# Side-chain swaps in a minibinder against an Aquisalimonas DUF488 protein

The starting design was a 63-residue minibinder modelled against a DUF488 domain-containing protein from Aquisalimonas, or possibly one domain of it. All structures and binding outcomes here were computed, and none was measured.

Target sequence: MQRLVTIGYERATMEAFLQALQVAGIDVLVDVRQAPVSRRAGFSRRQLADALAASGIEYRHEGALGAPKPIRDAVKAGGDYATFFQAYEAHLATRSDRVDGLVSDLADSSVALMCYERDVAICHRGTVAREIGRRTGLEPVHLQP

Starting binder: MLTLEEIFEIFKDDLDNFPDEEISKLAENFYYDYTNGKYKKSKYKYATYEDLMEYLAKALGVE

Predicted starting complex, target first:
Amino acid sequence: MQRLVTIGYERATMEAFLQALQVAGIDVLVDVRQAPVSRRAGFSRRQLADALAASGIEYRHEGALGAPKPIRDAVKAGGDYATFFQAYEAHLATRSDRVDGLVSDLADSSVALMCYERDVAICHRGTVAREIGRRTGLEPVHLQP
Amino acid sequence: MLTLEEIFEIFKDDLDNFPDEEISKLAENFYYDYTNGKYKKSKYKYATYEDLMEYLAKALGVE
């Protein structure tokens, strides 16, 4: 049975992050950050892809599924998450073809959706996972390495 | 010492979903800081990949 998981790297070491993906049997990590760069060494796109490949995991970036900077900035400036998720849901609704691509991947691959936040409840990856679950019947599992 | 064109190419490799105009602006801003000595204390007297990624993360509001 193919798996859908989510994972964030906030407060995770690269070792714990990779181990969580390997234990979950993940075939492909889909990076849903709008900008796939990080202050955390190893978590910018090129370095992350290399580490995943060494563990037998494919890396793919889906920046179109990322939370746009204006809504990220608004919540950092003290805006509420309800407003953030309302805006993100409208954004995601215009990217249904990208979500269909992930649904297609799940026919023969176990998929992890990745962004920064440890708590999925404050990250757009939870919204993406819920929409994929609605289309596939899969129950997402939220990893916390 | 990194050239502006080299910085642009490094940024473009990691920001494939961004327009070239936005990447150019980021590269020019980094290059200004770089040529004004912000990275003189690096081990190799040059900006490192980590310096570039830290700059991008700050400019783009990501972690």

The binder's third helix lay across the target's Ala35–Ser38 loop and reached Ser44 and Gln47. Acidic residues at and just beyond the end of its first helix faced the target's Arg45 and Arg46, while its C-terminal tail hydrogen-bonded through the backbone to the target's Tyr9, Ser38, Arg39, Arg72 and Lys76. Each step altered the best design so far, called the incumbent, and was compared with it.

## Step 1: Leu60Gln and Val62Phe

Binder Leu60 rested on target Ala35, with a backbone hydrogen bond to Arg72, and binder Val62 lay against target Val37. Applied together, Leu60Gln and Val62Phe yielded a looser predicted binder. Gln60 kept the leucine's contacts, while Phe62 spread onto target Arg33, Gln34, Ala35 and Arg72. The ring may have crowded the site, although the pair could not establish this.

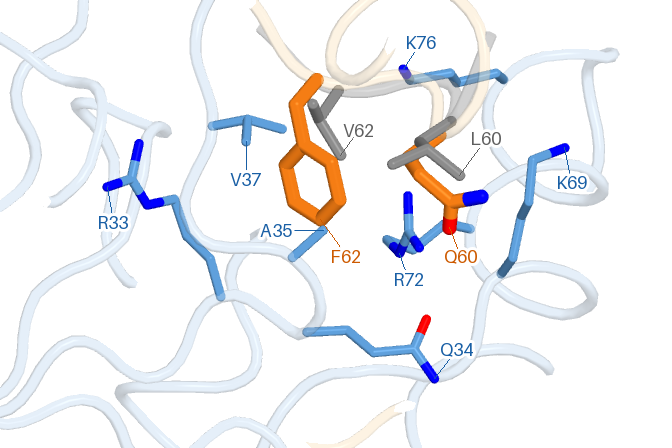
Val62Phe and Leu60Gln near target Ala35, Val37 and Arg72, with old side chains gray, new ones orange and target residues blue. Here and below, any dashes link polar atoms that lie close in one sampled model; a bond that most other predictions lack is treated as absent in the text.

## Step 2: Ala57His and Lys58Glu

In the third helix, Ala57 sat against target Ser38 and Lys58 grazed target Arg39. The Ala57His and Lys58Glu variant was expected to bind more weakly than the incumbent. His57 hydrogen-bonded to Arg39 and Glu58 formed a salt bridge with it, but binder Glu63 lost its backbone bond to Ser38. Possibly the larger histidine disturbed the tail.

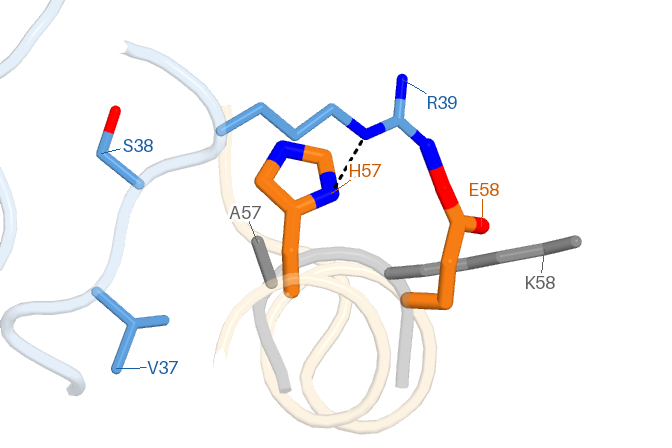
Ala57His and Lys58Glu with target Val37, Ser38 and Arg39.

## Step 3: Ala57Arg

Ala57Arg replaced the methyl group facing target Ser38 with a long, positive side chain. Predicted binding was greatly weakened relative to the incumbent. The binder could not be placed reliably, suggesting too little room for arginine, perhaps compounded by repulsion from target Arg39.

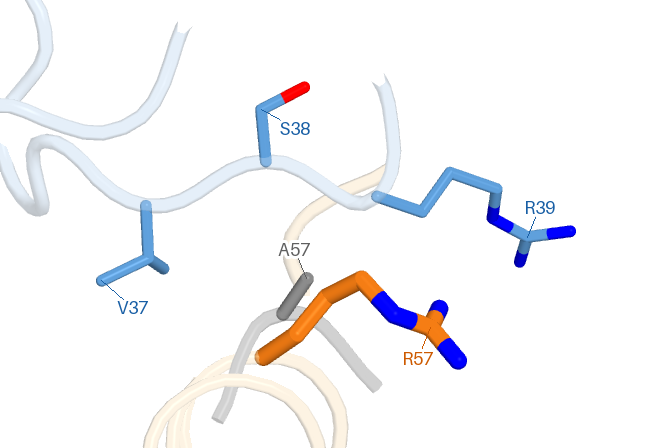
Ala57Arg with target Val37, Ser38 and Arg39.

## Step 4: Leu15Phe and Tyr49Phe

Binder loop residue Leu15 contacted target Ala35, and Tyr49 in the third helix leaned on target Gln47. Computed binding after Leu15Phe and Tyr49Phe was much weaker. No dependable arrangement of the complex emerged, so the added bulk at 15 and the missing hydroxyl at 49 could not be told apart as causes.

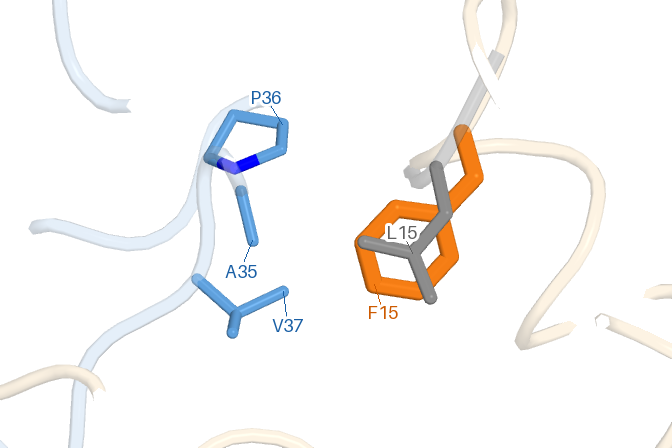
Leu15Phe with target Ala35, Pro36 and Val37.

## Step 5: Leu60Gln

Leu60Gln was tested alone, at the residue touching target Ala35 and Arg72. It yielded a binder predicted to be about equivalent to the incumbent, which was retained. Glutamine preserved both contacts, although binder Gly61 lost its bond to Arg72. This tolerance pointed to Phe62 as the likelier liability in step 1.

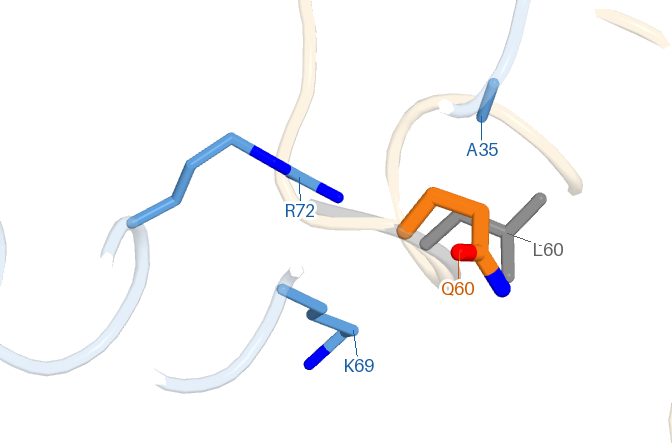
Leu60Gln with target Ala35, Lys69 and Arg72.

## Step 6: Asp13Glu and Asp16Gly

Binder Asp13 and Asp16 formed salt bridges with target Arg46 and Arg45, respectively. For the Asp13Glu and Asp16Gly variant, expected binding was weaker than the incumbent's. Glu13 only brushed Arg45, and Gly16 made no lasting contact. Binder Asp14 took up a bridge to Arg45, apparently too little to replace the original pairings.

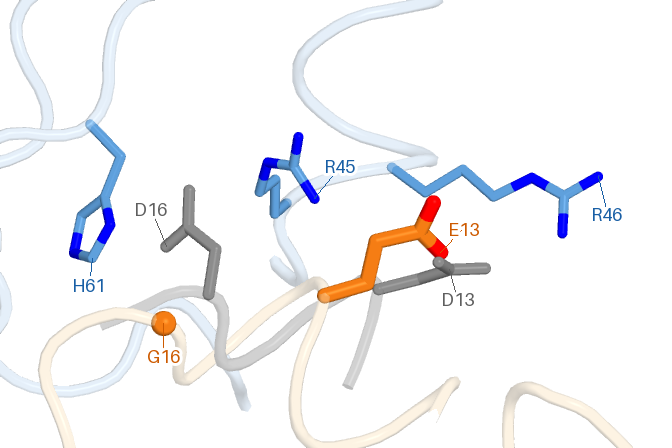
Asp13Glu and Asp16Gly with target Arg45, Arg46 and His61.

## Step 7: Tyr49Gly and Glu63Asp

Binder Tyr49 lay on target Gln47, while the terminal Glu63 touched target Tyr116 and bonded through its backbone to Tyr9, Ser38 and Arg39. With Tyr49Gly and Glu63Asp, predicted binding declined. Asp63 retained all those partners, whereas Gly49 no longer reached the target. Losing the ring and placing a flexible glycine in a helix was the more plausible cause, though neither swap was isolated.

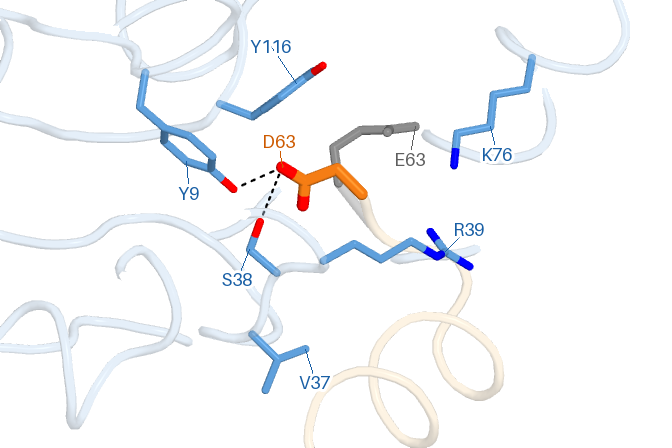
Glu63Asp with target Tyr9, Ser38, Arg39 and Tyr116.

## Step 8: Asp13Glu

Asp13Glu alone lengthened the acid paired with target Arg46. Modelled binding after the swap was about the same, and the incumbent stayed. Glu13 kept both the packing and the salt bridge, so either acid seemed to serve. This implicated Asp16Gly in the decline at step 6.

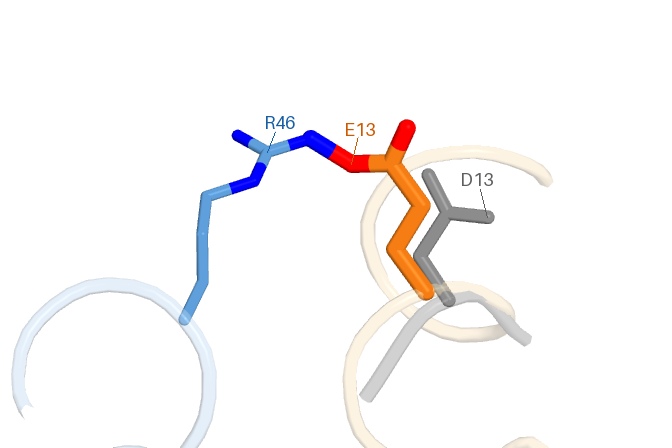
Asp13Glu with target Arg46.

## Step 9: Phe18Trp

Phe18Trp enlarged a binder loop residue resting on target Ala35. The swap yielded a looser binder in the prediction. Trp18 also reached target Gln34, but neighboring binder Asn17 lost its hydrogen bond to the Gln34 backbone and its contact with target His61. The larger ring probably displaced the loop.

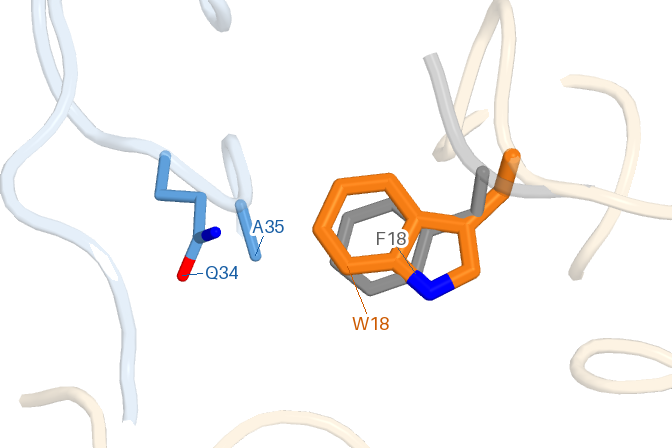
Phe18Trp with target Gln34 and Ala35.

## Step 10: Met53Thr

Met53, in the binder's third helix, packed against target Val37 and Ser44. The Met53Thr variant was expected to bind more strongly and became the incumbent. Threonine kept both partners, while binder Asp14 shifted toward target Arg45 and binder Asn17 moved from target His61 to Gly63. Similar shifts had accompanied step 2, so the contacts did not explain the gain. A short, partly polar side chain may simply have fitted better between a valine and a serine.

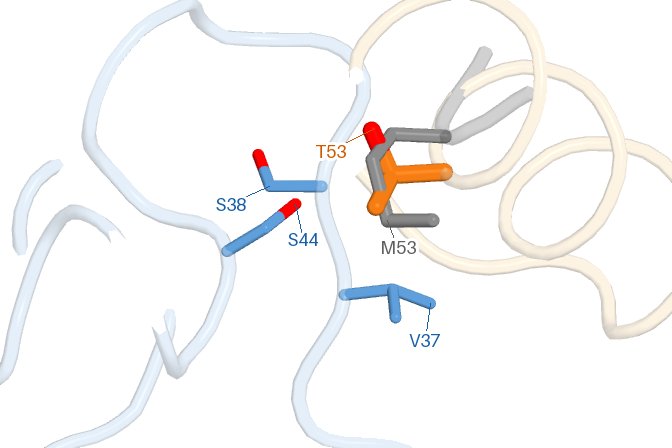
Met53Thr with target Val37, Ser38 and Ser44.

## Step 11: Glu50Lys and Leu56Tyr

Along the same helix, Glu50 hydrogen-bonded to target Gln47 and Leu56 met target Val37. Glu50Lys and Leu56Tyr sharply weakened predicted binding relative to the incumbent. The complex could not be modelled with confidence. Either a positive charge near this arginine-rich surface or a bulky ring against Val37 could have been responsible.

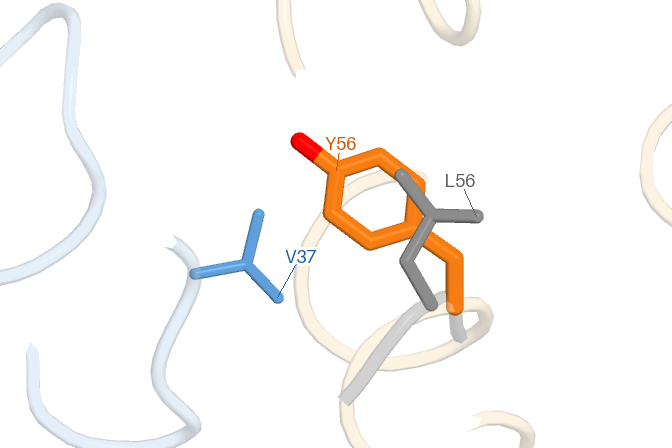
Leu56Tyr with target Val37.

## Step 12: Asp16Gln and Thr53Ile

In the incumbent, Asp16 paired with target Arg45 and hydrogen-bonded to target His61, and Thr53 touched target Val37 and Ser44. Computed binding after Asp16Gln and Thr53Ile was far weaker. Neutral Gln16 merely skimmed Arg45, and Ile53 kept Val37 but lost Ser44. New salt bridges from binder Asp13 and Glu54 evidently did not compensate. The result fitted a need for charge at 16, though the isoleucine may also have contributed.

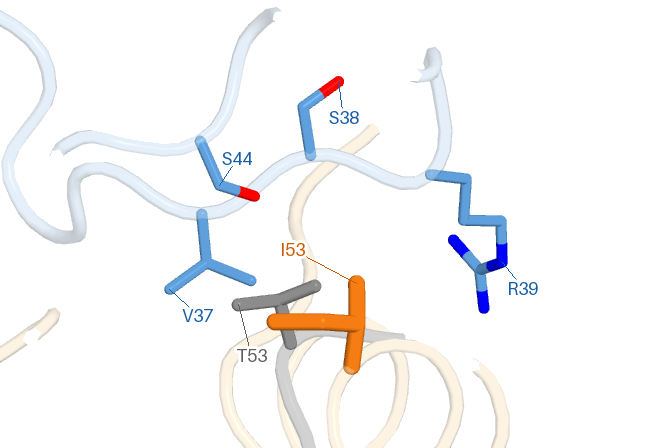
Thr53Ile with target Val37, Ser38, Arg39 and Ser44.

## Step 13: Leu2Ile

Leu2, near the binder's N-terminus, had no persistent contact with the target. Leu2Ile yielded a binder predicted to roughly match the incumbent and was not kept. Ile2 likewise stayed clear of the interface, which probably explained the indifference.

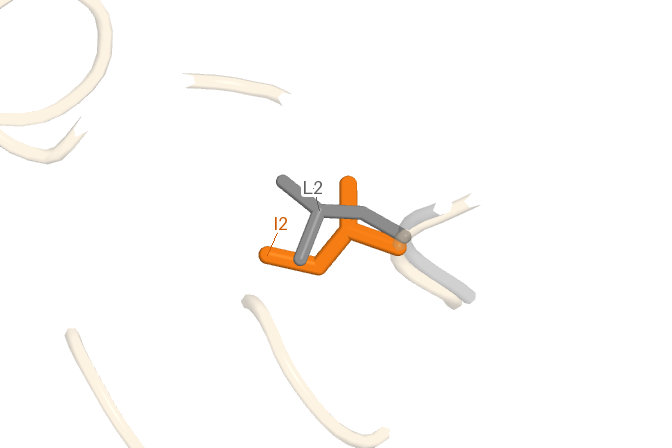
Leu2Ile, with no target residue close enough to be drawn.

## Step 14: Phe8Tyr and Val62Ala

Phe8, in the binder's first helix, made no steady contact with the target, while Val62 in the tail touched target Val37. For the Phe8Tyr and Val62Ala variant, expected binding was stronger, and both swaps were carried forward. Tyr8 remained off the interface and Ala62 still met Val37. A smaller residue may have let the tail settle, consistent with step 1, but an indirect effect of Tyr8 could not be excluded.

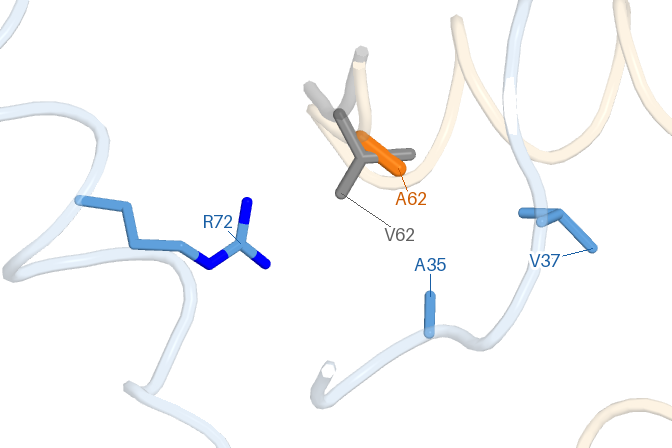
Val62Ala with target Ala35, Val37 and Arg72.

## Step 15: Ala57Leu

Binder Ala57 now lay against both Val37 and Ser38 of the target. Ala57Leu greatly weakened predicted binding relative to the incumbent. As with arginine, no trustworthy placement was found. Because leucine is uncharged, size was the simplest explanation for all the results at this position.

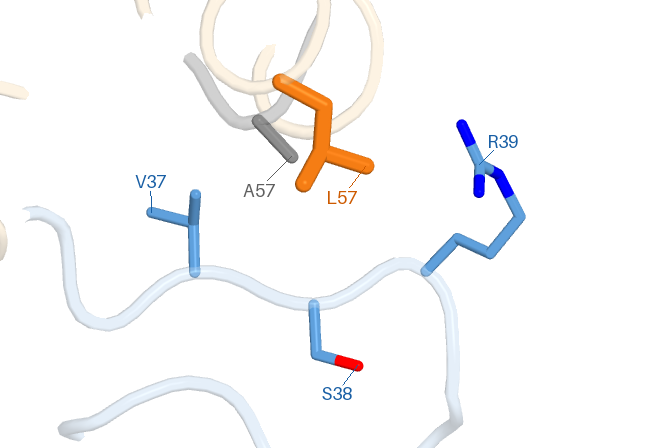
Ala57Leu with target Val37, Ser38 and Arg39.

## Step 16: Ile10Leu

Ile10, in the binder's first helix, hydrogen-bonded through its backbone to target Arg46. Modelled binding after Ile10Leu was essentially the same, leaving the incumbent in place. Leu10 made no steady contact, while binder Tyr49 gained a bond to the Arg46 backbone. The original bond appeared dispensable or readily offset.

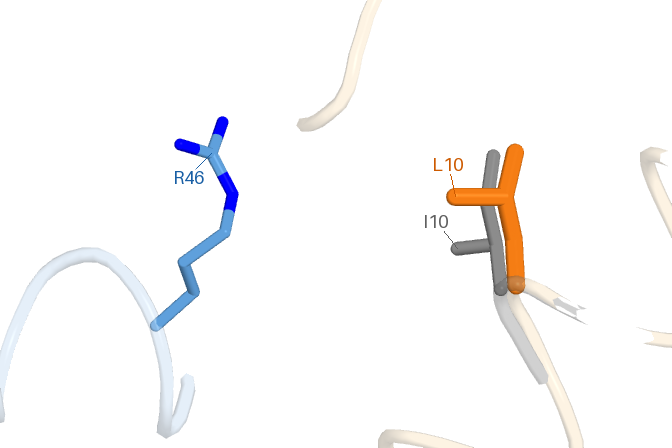
Ile10Leu with target Arg46.

## Step 17: Leu56Met

Leu56Met put an unbranched, more flexible side chain against target Val37. It yielded a looser predicted binder. Met56 still touched Val37, but binder Asp14, Asp16 and Asn17 lost contacts with target Arg46, His61 and Gly63, respectively. Leucine's shape may have helped hold the binder at an angle that suited those residues.

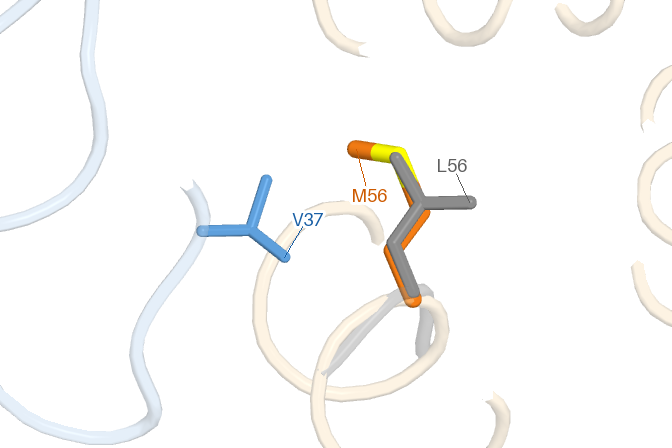
Leu56Met with target Val37.

## Step 18: Ile10Val and Ala59Lys

Binder Ile10 made its backbone bond to target Arg46, and Ala59 in the third helix only grazed target Lys69. The Ile10Val and Ala59Lys variant was expected to bind on par with the incumbent and was not adopted. Val10 and Lys59 each made only glancing contact with the same partners, suggesting that both positions were peripheral.

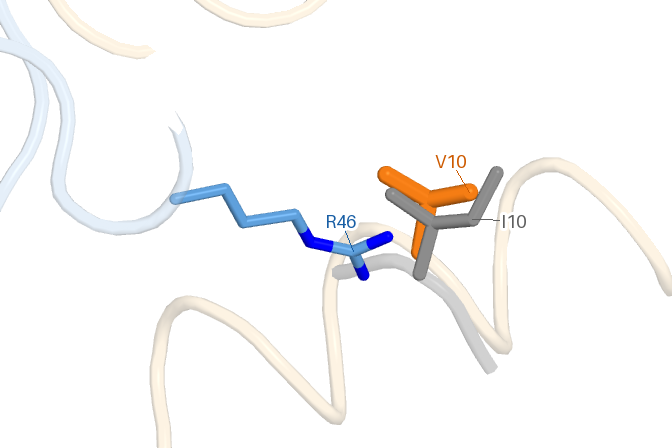
Ile10Val with target Arg46.

## Final design

The best design came from step 14 and carried Phe8Tyr, Met53Thr and Val62Ala. It was predicted to bind better than the starting design, and its interface was modelled with confidence.

Final binder: MLTLEEIYEIFKDDLDNFPDEEISKLAENFYYDYTNGKYKKSKYKYATYEDLTEYLAKALGAE

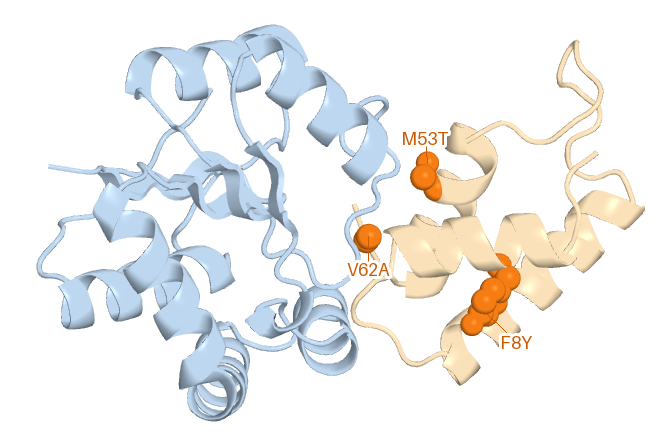
The final complex, with the target pale blue, the binder pale orange and the side chains that differ from the start as orange spheres.

## What the predictions favored against this target

The predictions favored compact side chains over the target's Val37 and Ser38: threonine at binder position 53, leucine at 56 and alanine at 57. Alanine at 62 was also favored, although only tested alongside Tyr8. Position 57 appeared especially restrictive, as every variant with a larger residue there fared worse.

The target's Arg45 and Arg46 were best met by acids at binder positions 13, 14 and 16. Glutamate could serve at 13, but both variants lacking Asp16 were predicted to bind more weakly. The best design also kept Leu15, Asn17 and Phe18 against the target's Gln34 and Ala35, Tyr49 and Glu50 against its Gln47, and a tail whose backbone bonded to its Ser38, Arg39, Arg72 and Lys76. Binder positions 2, 10, 59 and 60 tolerated the swaps tried.

The main thing to avoid was added bulk against the target's Gln34–Ser38 loop. Larger residues there often made new contacts, yet predicted binding fell, which suggested that a close fit mattered more than a wider footprint.